# Fitting a nanobody to a charged helix on acetone carboxylase

The site on this acetone carboxylase from Actinomycetes, possibly a single domain of the protein, mixes acidic, basic and hydroxyl side chains with small nonpolar patches along a helix and neighbouring strands. A binder has to cover those patches while replacing the water it strips from the polar groups. All structures and binding effects here, however reasonable they look, are computed rather than measured.

Target sequence: MNSPDSAAFPGSPAPSDAAPVCSAKGCRAAAVWVLAWNNPKLHTPERRKTWLACDEHREHLSSFLDVRGFLKDVVTLAEWESRPPSA

Starting nanobody: EVQLVESGGGVVQPGGSLRLSCAASGFAIRYYNLYWYRQAAGIERELIASIMRGGYIYYVDSVKGRFTISRDNSENTMYLQMNSLRAEDTGLYYCAARDLKYIRRLRKYWGQGTLVTVSS

Computed backbone of the complex, before any changes:
Amino acid sequence: MNSPDSAAFPGSPAPSDAAPVCSAKGCRAAAVWVLAWNNPKLHTPERRKTWLACDEHREHLSSFLDVRGFLKDVVTLAEWESRPPSA
Amino acid sequence: EVQLVESGGGVVQPGGSLRLSCAASGFAIRYYNLYWYRQAAGIERELIASIMRGGYIYYVDSVKGRFTISRDNSENTMYLQMNSLRAEDTGLYYCAARDLKYIRRLRKYWGQGTLVTVSS
Repeated sequence: MNSPDSAAFPGSPAPSDAAPVCSAKGCRAAAVWVLAWNNPKLHTPERRKTWLACDEHREHLSSFLDVRGFLKDVVTLAEWESRPPSA
Repeated sequence: EVQLVESGGGVVQPGGSLRLSCAASGFAIRYYNLYWYRQAAGIERELIASIMRGGYIYYVDSVKGRFTISRDNSENTMYLQMNSLRAEDTGLYYCAARDLKYIRRLRKYWGQGTLVTVSS
């Protein structure tokens, strides 16, 4: 359903007053990982889209992106949130 | 020590075939996702085929039906059979491996590349 090949990408963070939630369909666990990805058919090479993952779903969501070469980085949520904005 | 070594590149006429090999040492390929990338002069390395450790295979559209990725776990070697080669297939071909199960193995390991030239 949530194919990176399509124009649609679910995975927006939870509302600002709630902890970020894993992007896996039906999962409500707290996110601890950010999966940074890029679809070359849809994005410039510099663009980074994100999915969020709990420990349980990190490997599954990573594999989904990785099979098509979309997965660019896997970092903790804490590390992601400490990054400066792109210049 | 982890190594990937590609071989089998060469010069071939359009319509020809080549078989690339990627021999791994220092790890068992059975437990890894494996990839072939290619890089034409002056552009970024692009994924062309992948085989997941569970056996799922993916090809980009430009090679689908012409290239076949495979692996032989007993020889610890991955292959790319390239048929119906075209001038645009010219480039440096790299194999890569990654294990997504463990955090410390998330980066890809890369070979040094083997050159494929398709010209008349």

Numbering is sequential along each chain, not by an antibody scheme. Mutated residues are always the binder's, and the partners they contact are the target's. Each round modifies the template, meaning the best design so far.

## Round 1

Arg53Tyr/Tyr58Trp/Arg98Ser/Leu100Phe alters CDR2 and CDR3. Arg53 grazes Glu59, Tyr58 rests on Val67 and Arg68, and Arg98 forms a salt bridge with Asp66. Leu100 covers Ser62, Ser63 and Asp66 while its backbone bonds to Arg58.

The variant ranks lower and is dropped. It has no reliable modelled pose, so contacts cannot explain the result.

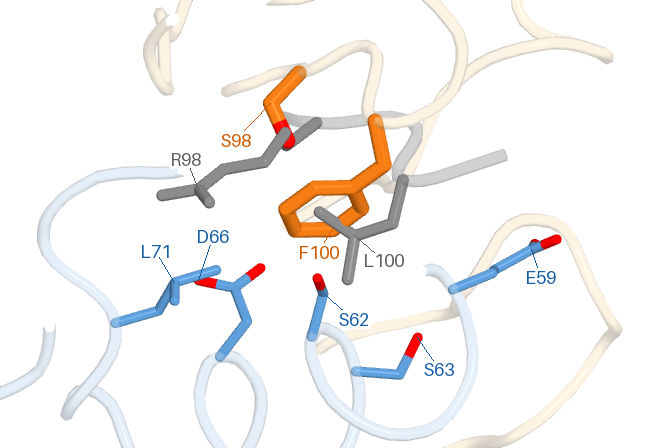
Leu100Phe and Arg98Ser, with old side chains gray and new ones orange, near target Glu59, Ser62, Ser63, Asp66 and Leu71 in blue. Dashes in these pictures mark polar contacts in a single prediction; the description keeps to bonds found in a majority of the models.

## Round 2

Met52Asp replaces a CDR2 side chain that lies against Val67.

Predicted affinity increases, and Asp52 joins the template. It only brushes Ser63 and Val67, but binder Asn33 and Tyr56 gain hydrogen bonds to Ser63 and Arg68, respectively. The shorter side chain may let its neighbours settle against the helix.

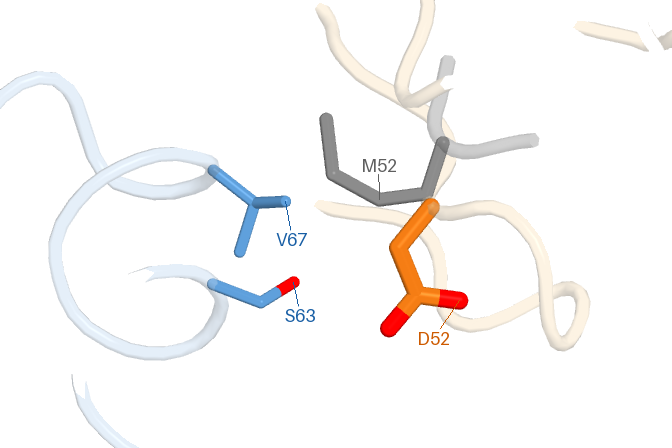
Met52Asp beside target Ser63 and Val67.

## Round 3

In Tyr35Phe/Ile57Thr/Lys101His/Ile103Leu, the outgoing Tyr35 hydrogen-bonds to Asp66, the Lys101 backbone bonds to Arg58, and Ile103 touches Trp33. Ile57 has no steady partner.

This set comes out ahead in the prediction, and all four are kept. Leu103 reaches Arg58 and Val74 as well as Trp33, His101 retains the backbone bond, and Phe35 touches Asp66 without bonding. Broader packing at 103 may outweigh the lost hydroxyl, though no mutation is isolated.

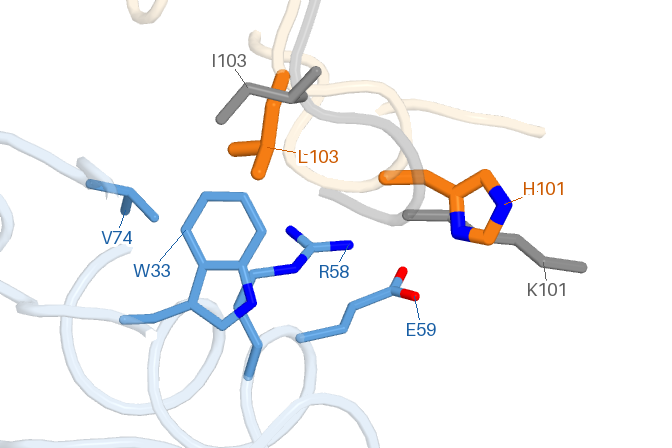
Ile103Leu and Lys101His with target Trp33, Arg58, Glu59 and Val74.

## Round 4

Ala28Thr/Tyr31Thr/Phe35Tyr/Arg105Asn changes three residues without steady contacts, plus Phe35, which sits against Asp66.

The result ranks higher and becomes the template. Tyr35 regains its hydrogen bond to Asp66. Giving that carboxylate another donor is a plausible benefit, but the other mutations may contribute.

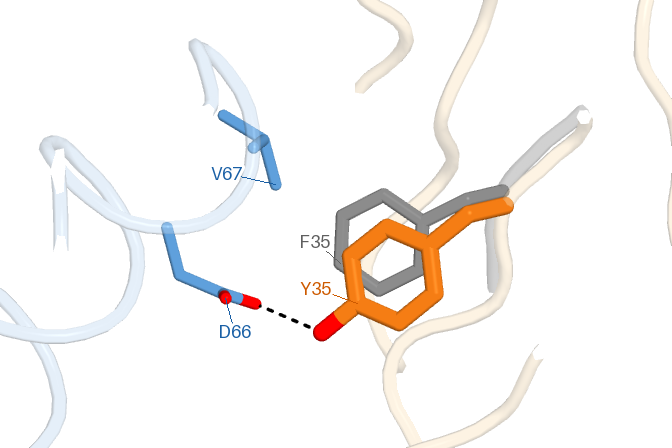
Phe35Tyr next to target Asp66 and Val67.

## Round 5

His101Lys removes a histidine that, in this template, leans on and hydrogen-bonds to Glu59 while its backbone bonds to Arg58.

Predicted affinity decreases, so His101 stays. Lysine only skims both partners, and a new salt bridge from binder Arg104 to Glu79 does not compensate. The compact ring seems to fit better than a flexible cation, even beside an acid.

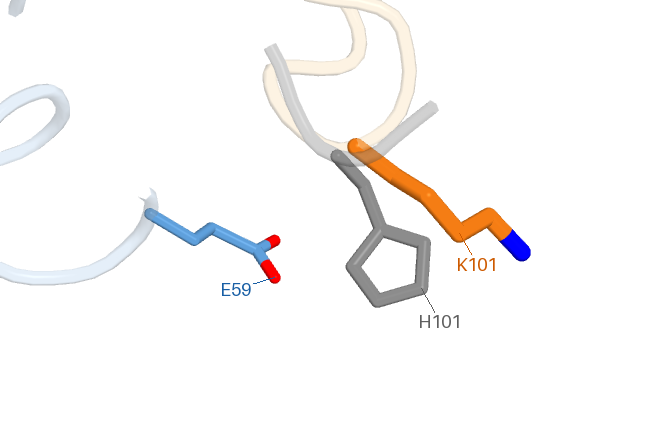
His101Lys beside target Glu59.

## Round 6

Gly54Asn/Tyr56His changes CDR2, where Gly54 has no steady partner and Tyr56 touches Val67 and hydrogen-bonds to Arg68.

The pair is predicted to be advantageous and is carried forward. Neither new residue holds a steady contact, and binder Leu106 loses its packing with Val74, so the contacts leave the gain unexplained.

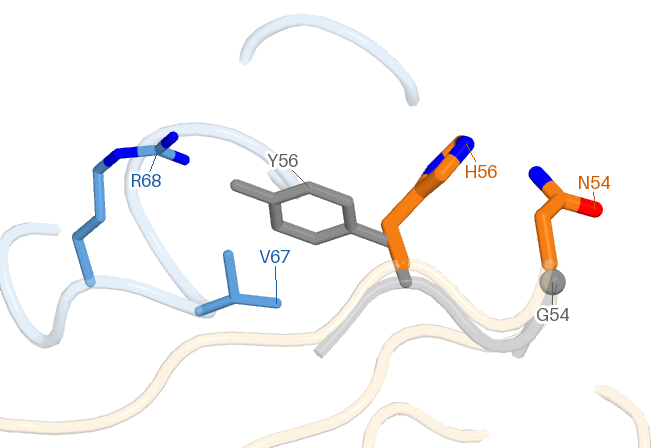
Tyr56His and Gly54Asn with target Val67 and Arg68.

## Round 7

Leu100Tyr enlarges a residue nestled among Ser62, Asp66 and Leu71, with its backbone bonded to Arg58.

The variant ranks far lower and is discarded. Tyr100 lies against Glu59 and Ser63 instead and bonds to the His60 backbone, while binder His101 loses Glu59. The long phenol probably cannot fit where leucine sits and disturbs the loop.

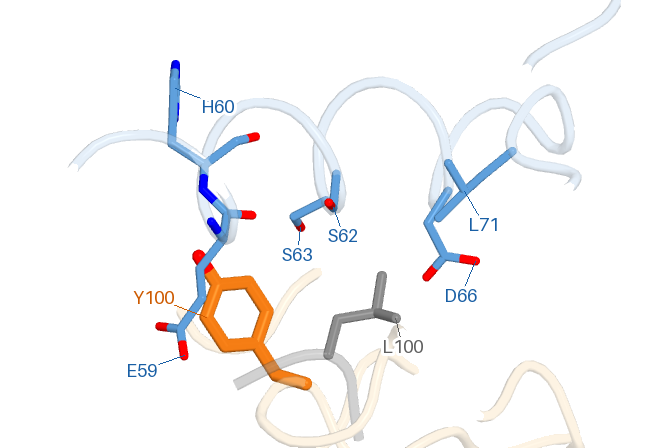
Leu100Tyr among target Glu59, His60, Ser62, Ser63, Asp66 and Leu71.

## Round 8

Ser50Phe/Arg53His/Arg98Lys/Leu106Trp replaces Ser50, which bonds to the Val67 backbone, and two arginines, Arg53 now paired with Glu59 and Arg98 with Asp66. Leu106 grazes Asp73 and Val74.

The set is predicted to be very damaging and is not kept. No dependable pose emerges, so crowding at 50 and weakened salt bridges are only possibilities.

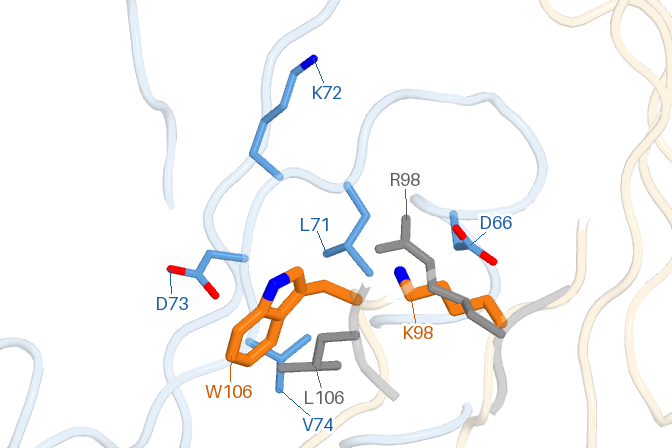
Leu106Trp and Arg98Lys, laid onto the template's pose, near target Asp66, Asp73 and Val74.

## Round 9

Asp52Leu/Asp99Asn/His101Arg/Lys108Phe involves one firm contact residue, His101, bonded to Arg58 and Glu59. Asp52 brushes Ser63 and Val67, and the other two lack steady partners.

Predicted affinity decreases sharply, and the template stands. The binder cannot be placed with confidence, leaving the cause open.

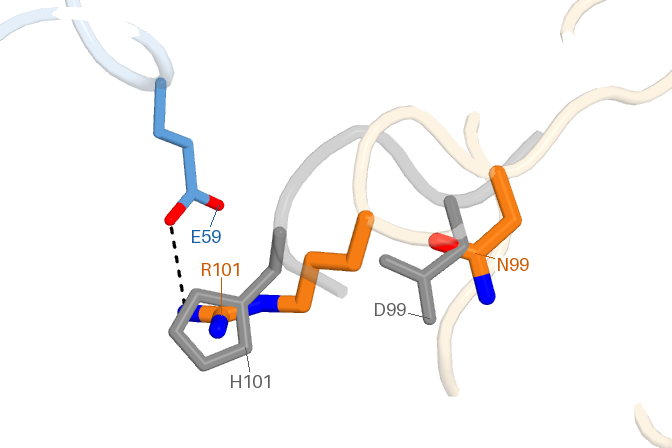
His101Arg and Asp99Asn with target Glu59.

## Round 10

Arg53Lys swaps the cation that lies along Glu59 and forms a salt bridge with it.

Lysine is inferior by the score, so Arg53 remains. The bridge survives, but the packing goes, as do binder His101's bonds to Arg58 and Glu59. Arginine's broad guanidinium apparently supplies a fit that charge alone does not.

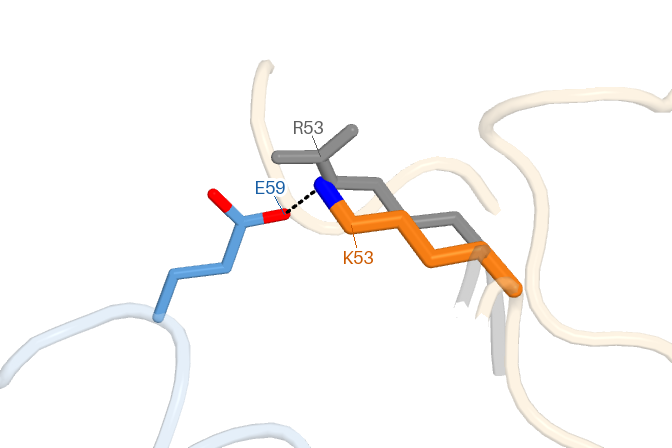
Arg53Lys beside target Glu59.

## Round 11

Ser50Lys/Leu100Gly replaces the serine bonded to the Val67 backbone and the leucine covering Ser62, Asp66 and Leu71.

The pair comes out far behind in the prediction and is dropped. The pose shifts: Lys50 bonds to Ser63 and pairs with Asp66, binder Asn33 loses both those partners, and Gly100 merely grazes Glu59. The new salt bridge probably cannot repay the lost packing and hydrogen bonds.

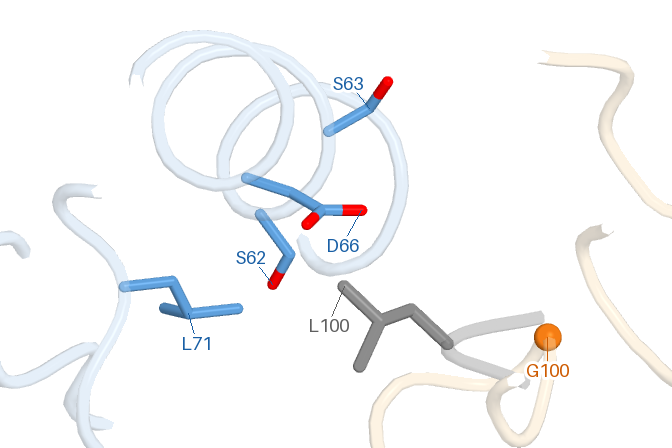
Leu100Gly with target Ser62, Ser63, Asp66 and Leu71.

## Round 12

Ser50Lys/His101Ser/Leu103Trp/Leu106Asn spans the interface. Ser50 meets Val67, His101 engages Arg58 and Glu59, Leu103 covers Trp33, Arg58 and Val74, and Leu106 skims Asp73 and Val74.

It ranks far lower, leaving the template unchanged. Without a trustworthy pose, excess bulk at 50 or 103 is only a guess.

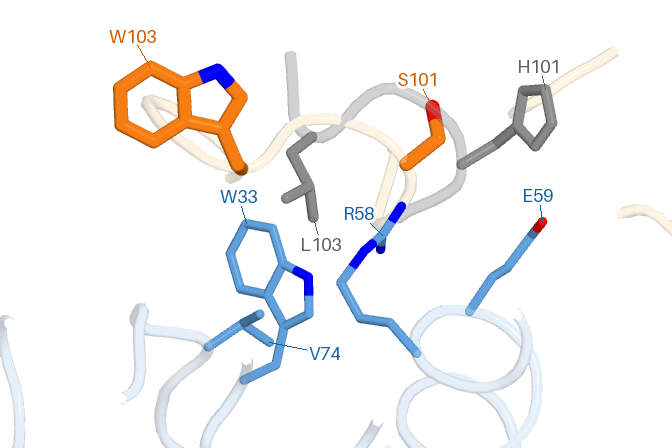
Leu103Trp and His101Ser, laid onto the template's pose, near target Trp33, Arg58, Glu59 and Val74.

## Round 13

Ile51Leu/Asp52Ser/Tyr58Leu/Leu100Asp changes two residues that brush Val67, along with Tyr58 on Val67 and Arg68, and Leu100 on Ser62, Asp66 and Leu71.

A large decrease in predicted affinity rules the set out. Its pose is uncertain, although Asp100 could plausibly be repelled by target Asp66.

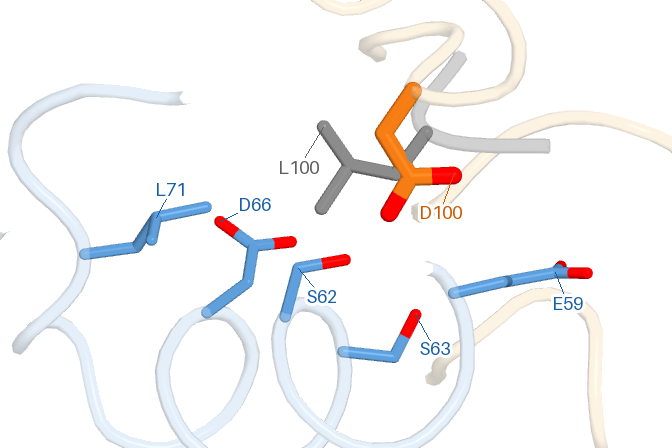
Leu100Asp, laid onto the template's pose, near target Glu59, Ser62, Asp66 and Leu71.

## Round 14

Arg53Leu/Tyr58Phe/Leu103Gln/Leu106Tyr replaces Arg53 at Glu59, Tyr58 at Val67 and Arg68, Leu103 at the Trp33 patch, and the peripheral Leu106.

The variant is far inferior by the score and is set aside. Phe58 keeps both partners, but Leu53 touches Glu59 without a salt bridge, and Gln103 and Tyr106 hold no steady contact. The losses at 53 and 103 are the likeliest causes.

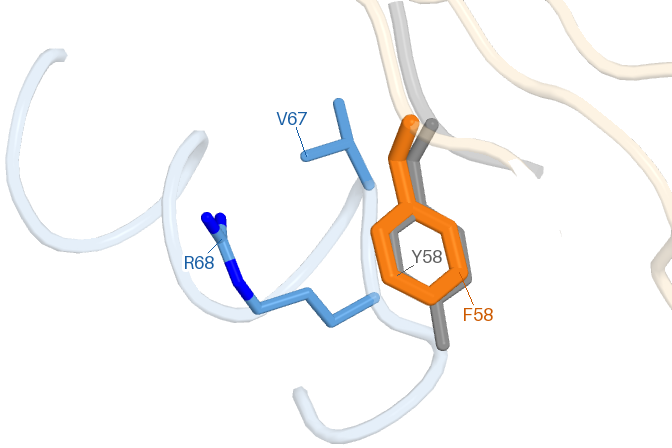
Tyr58Phe against target Val67 and Arg68.

## Round 15

Arg53Lys/Tyr58Trp/Leu103Thr/Leu106Ile changes the same four residues, starting from the same contacts.

This set ranks far lower and is not adopted. Lys53 keeps the salt bridge and Trp58 both partners, but Thr103 misses Val74 and binder Leu100 loses Leu71. Lys53 is unfavourable alone, and reduced nonpolar coverage may add to the cost.

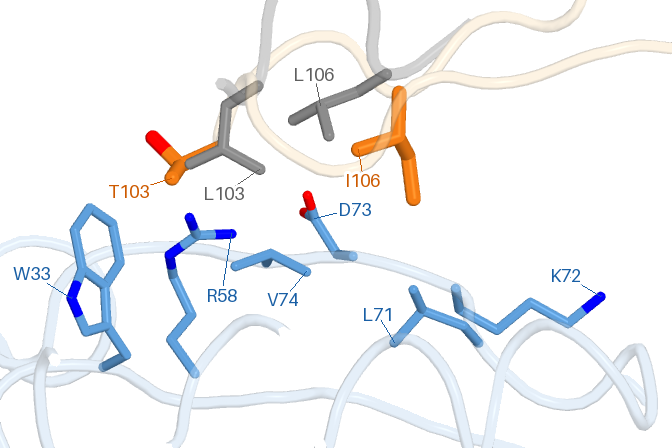
Leu103Thr and Leu106Ile with target Trp33, Arg58, Asp73 and Val74.

## Round 16

In Asp52Leu/Arg53Pro/His101Arg/Lys108Leu, the outgoing Arg53 and His101 both engage Glu59, and His101 also bonds to Arg58. Asp52 skims the helix, and Lys108 has no steady partner.

The combination is predicted to be highly damaging and is dropped. No clear pose results, but proline cannot form the salt bridge and may distort CDR2.

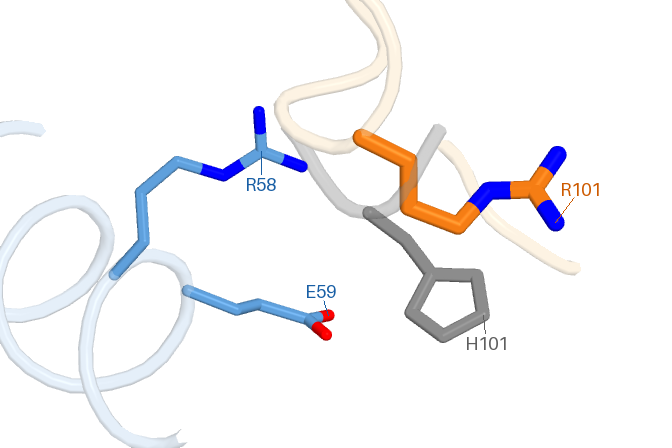
His101Arg near target Arg58 and Glu59.

## Round 17

Ile51Leu/Arg98Asn/Leu100His/His101Arg alters Ile51, which grazes Val67, and three CDR3 contacts: Arg98 with Asp66, Leu100 with Arg58, Ser62, Asp66 and Leu71, and His101 with Arg58 and Glu59.

The set is predicted to be tolerated, ranking about level, and the template stays. Asn98 hydrogen-bonds to Asp66. His100 keeps the backbone bond to Arg58 and adds bonds to Ser62, Asp66 and the Ser63 backbone. Arg101 only rests on Glu59, and Leu51 has no steady contact. The new polar network may offset the lost salt bridge and His101 bonds.

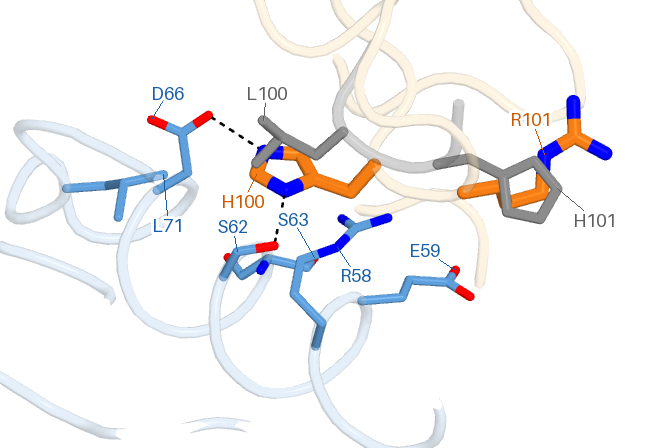
Leu100His and His101Arg with target Arg58, Glu59, Ser62, Ser63 and Asp66.

## The resulting design

The best design is the template from round 6, which ranks far higher than the start and has a confidently predicted interface. It carries Ala28Thr/Tyr31Thr/Met52Asp/Gly54Asn/Tyr56His/Ile57Thr/Lys101His/Ile103Leu/Arg105Asn.

Final sequence: EVQLVESGGGVVQPGGSLRLSCAASGFTIRTYNLYWYRQAAGIERELIASIDRNGHTYYVDSVKGRFTISRDNSENTMYLQMNSLRAEDTGLYYCAARDLHYLRNLRKYWGQGTLVTVSS

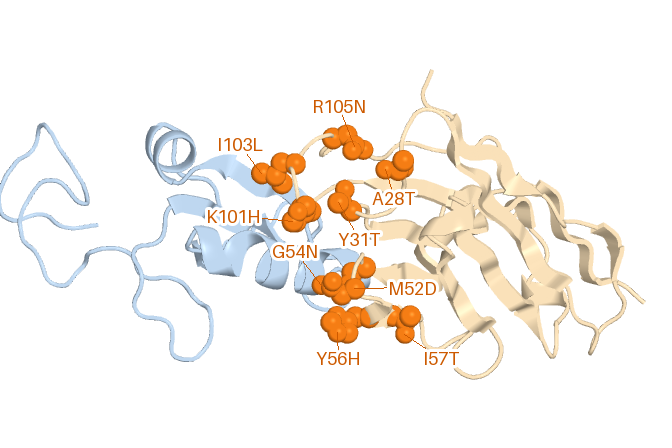
The final complex, with the target pale blue, the binder pale orange and side chains that differ from the start as orange spheres.

## What the target wants

The predictions favor well-fitted partners for two target acids. Binder Asn33, Tyr35 and Arg98 surround Asp66, while Arg53 and His101 engage Glu59, and lysine is a poorer substitute at either 53 or 101.

They also favor moderately sized side chains for packing, with binder Leu100 against Ser62, Asp66 and Leu71, and Leu103 across Trp33, Arg58 and Val74. Histidine at 100 and asparagine at 98 are tolerated within one combination. Near target Val67, the preferred binder has a small hydrogen-bonding Ser50, an aromatic Tyr58, and aspartate rather than methionine at 52.

The clearest thing to avoid is tyrosine at 100. Glycine or aspartate there, large residues at 50, uncharged residues at 53 and polar ones at 103 also look unfavourable, although that evidence comes only from combined mutations.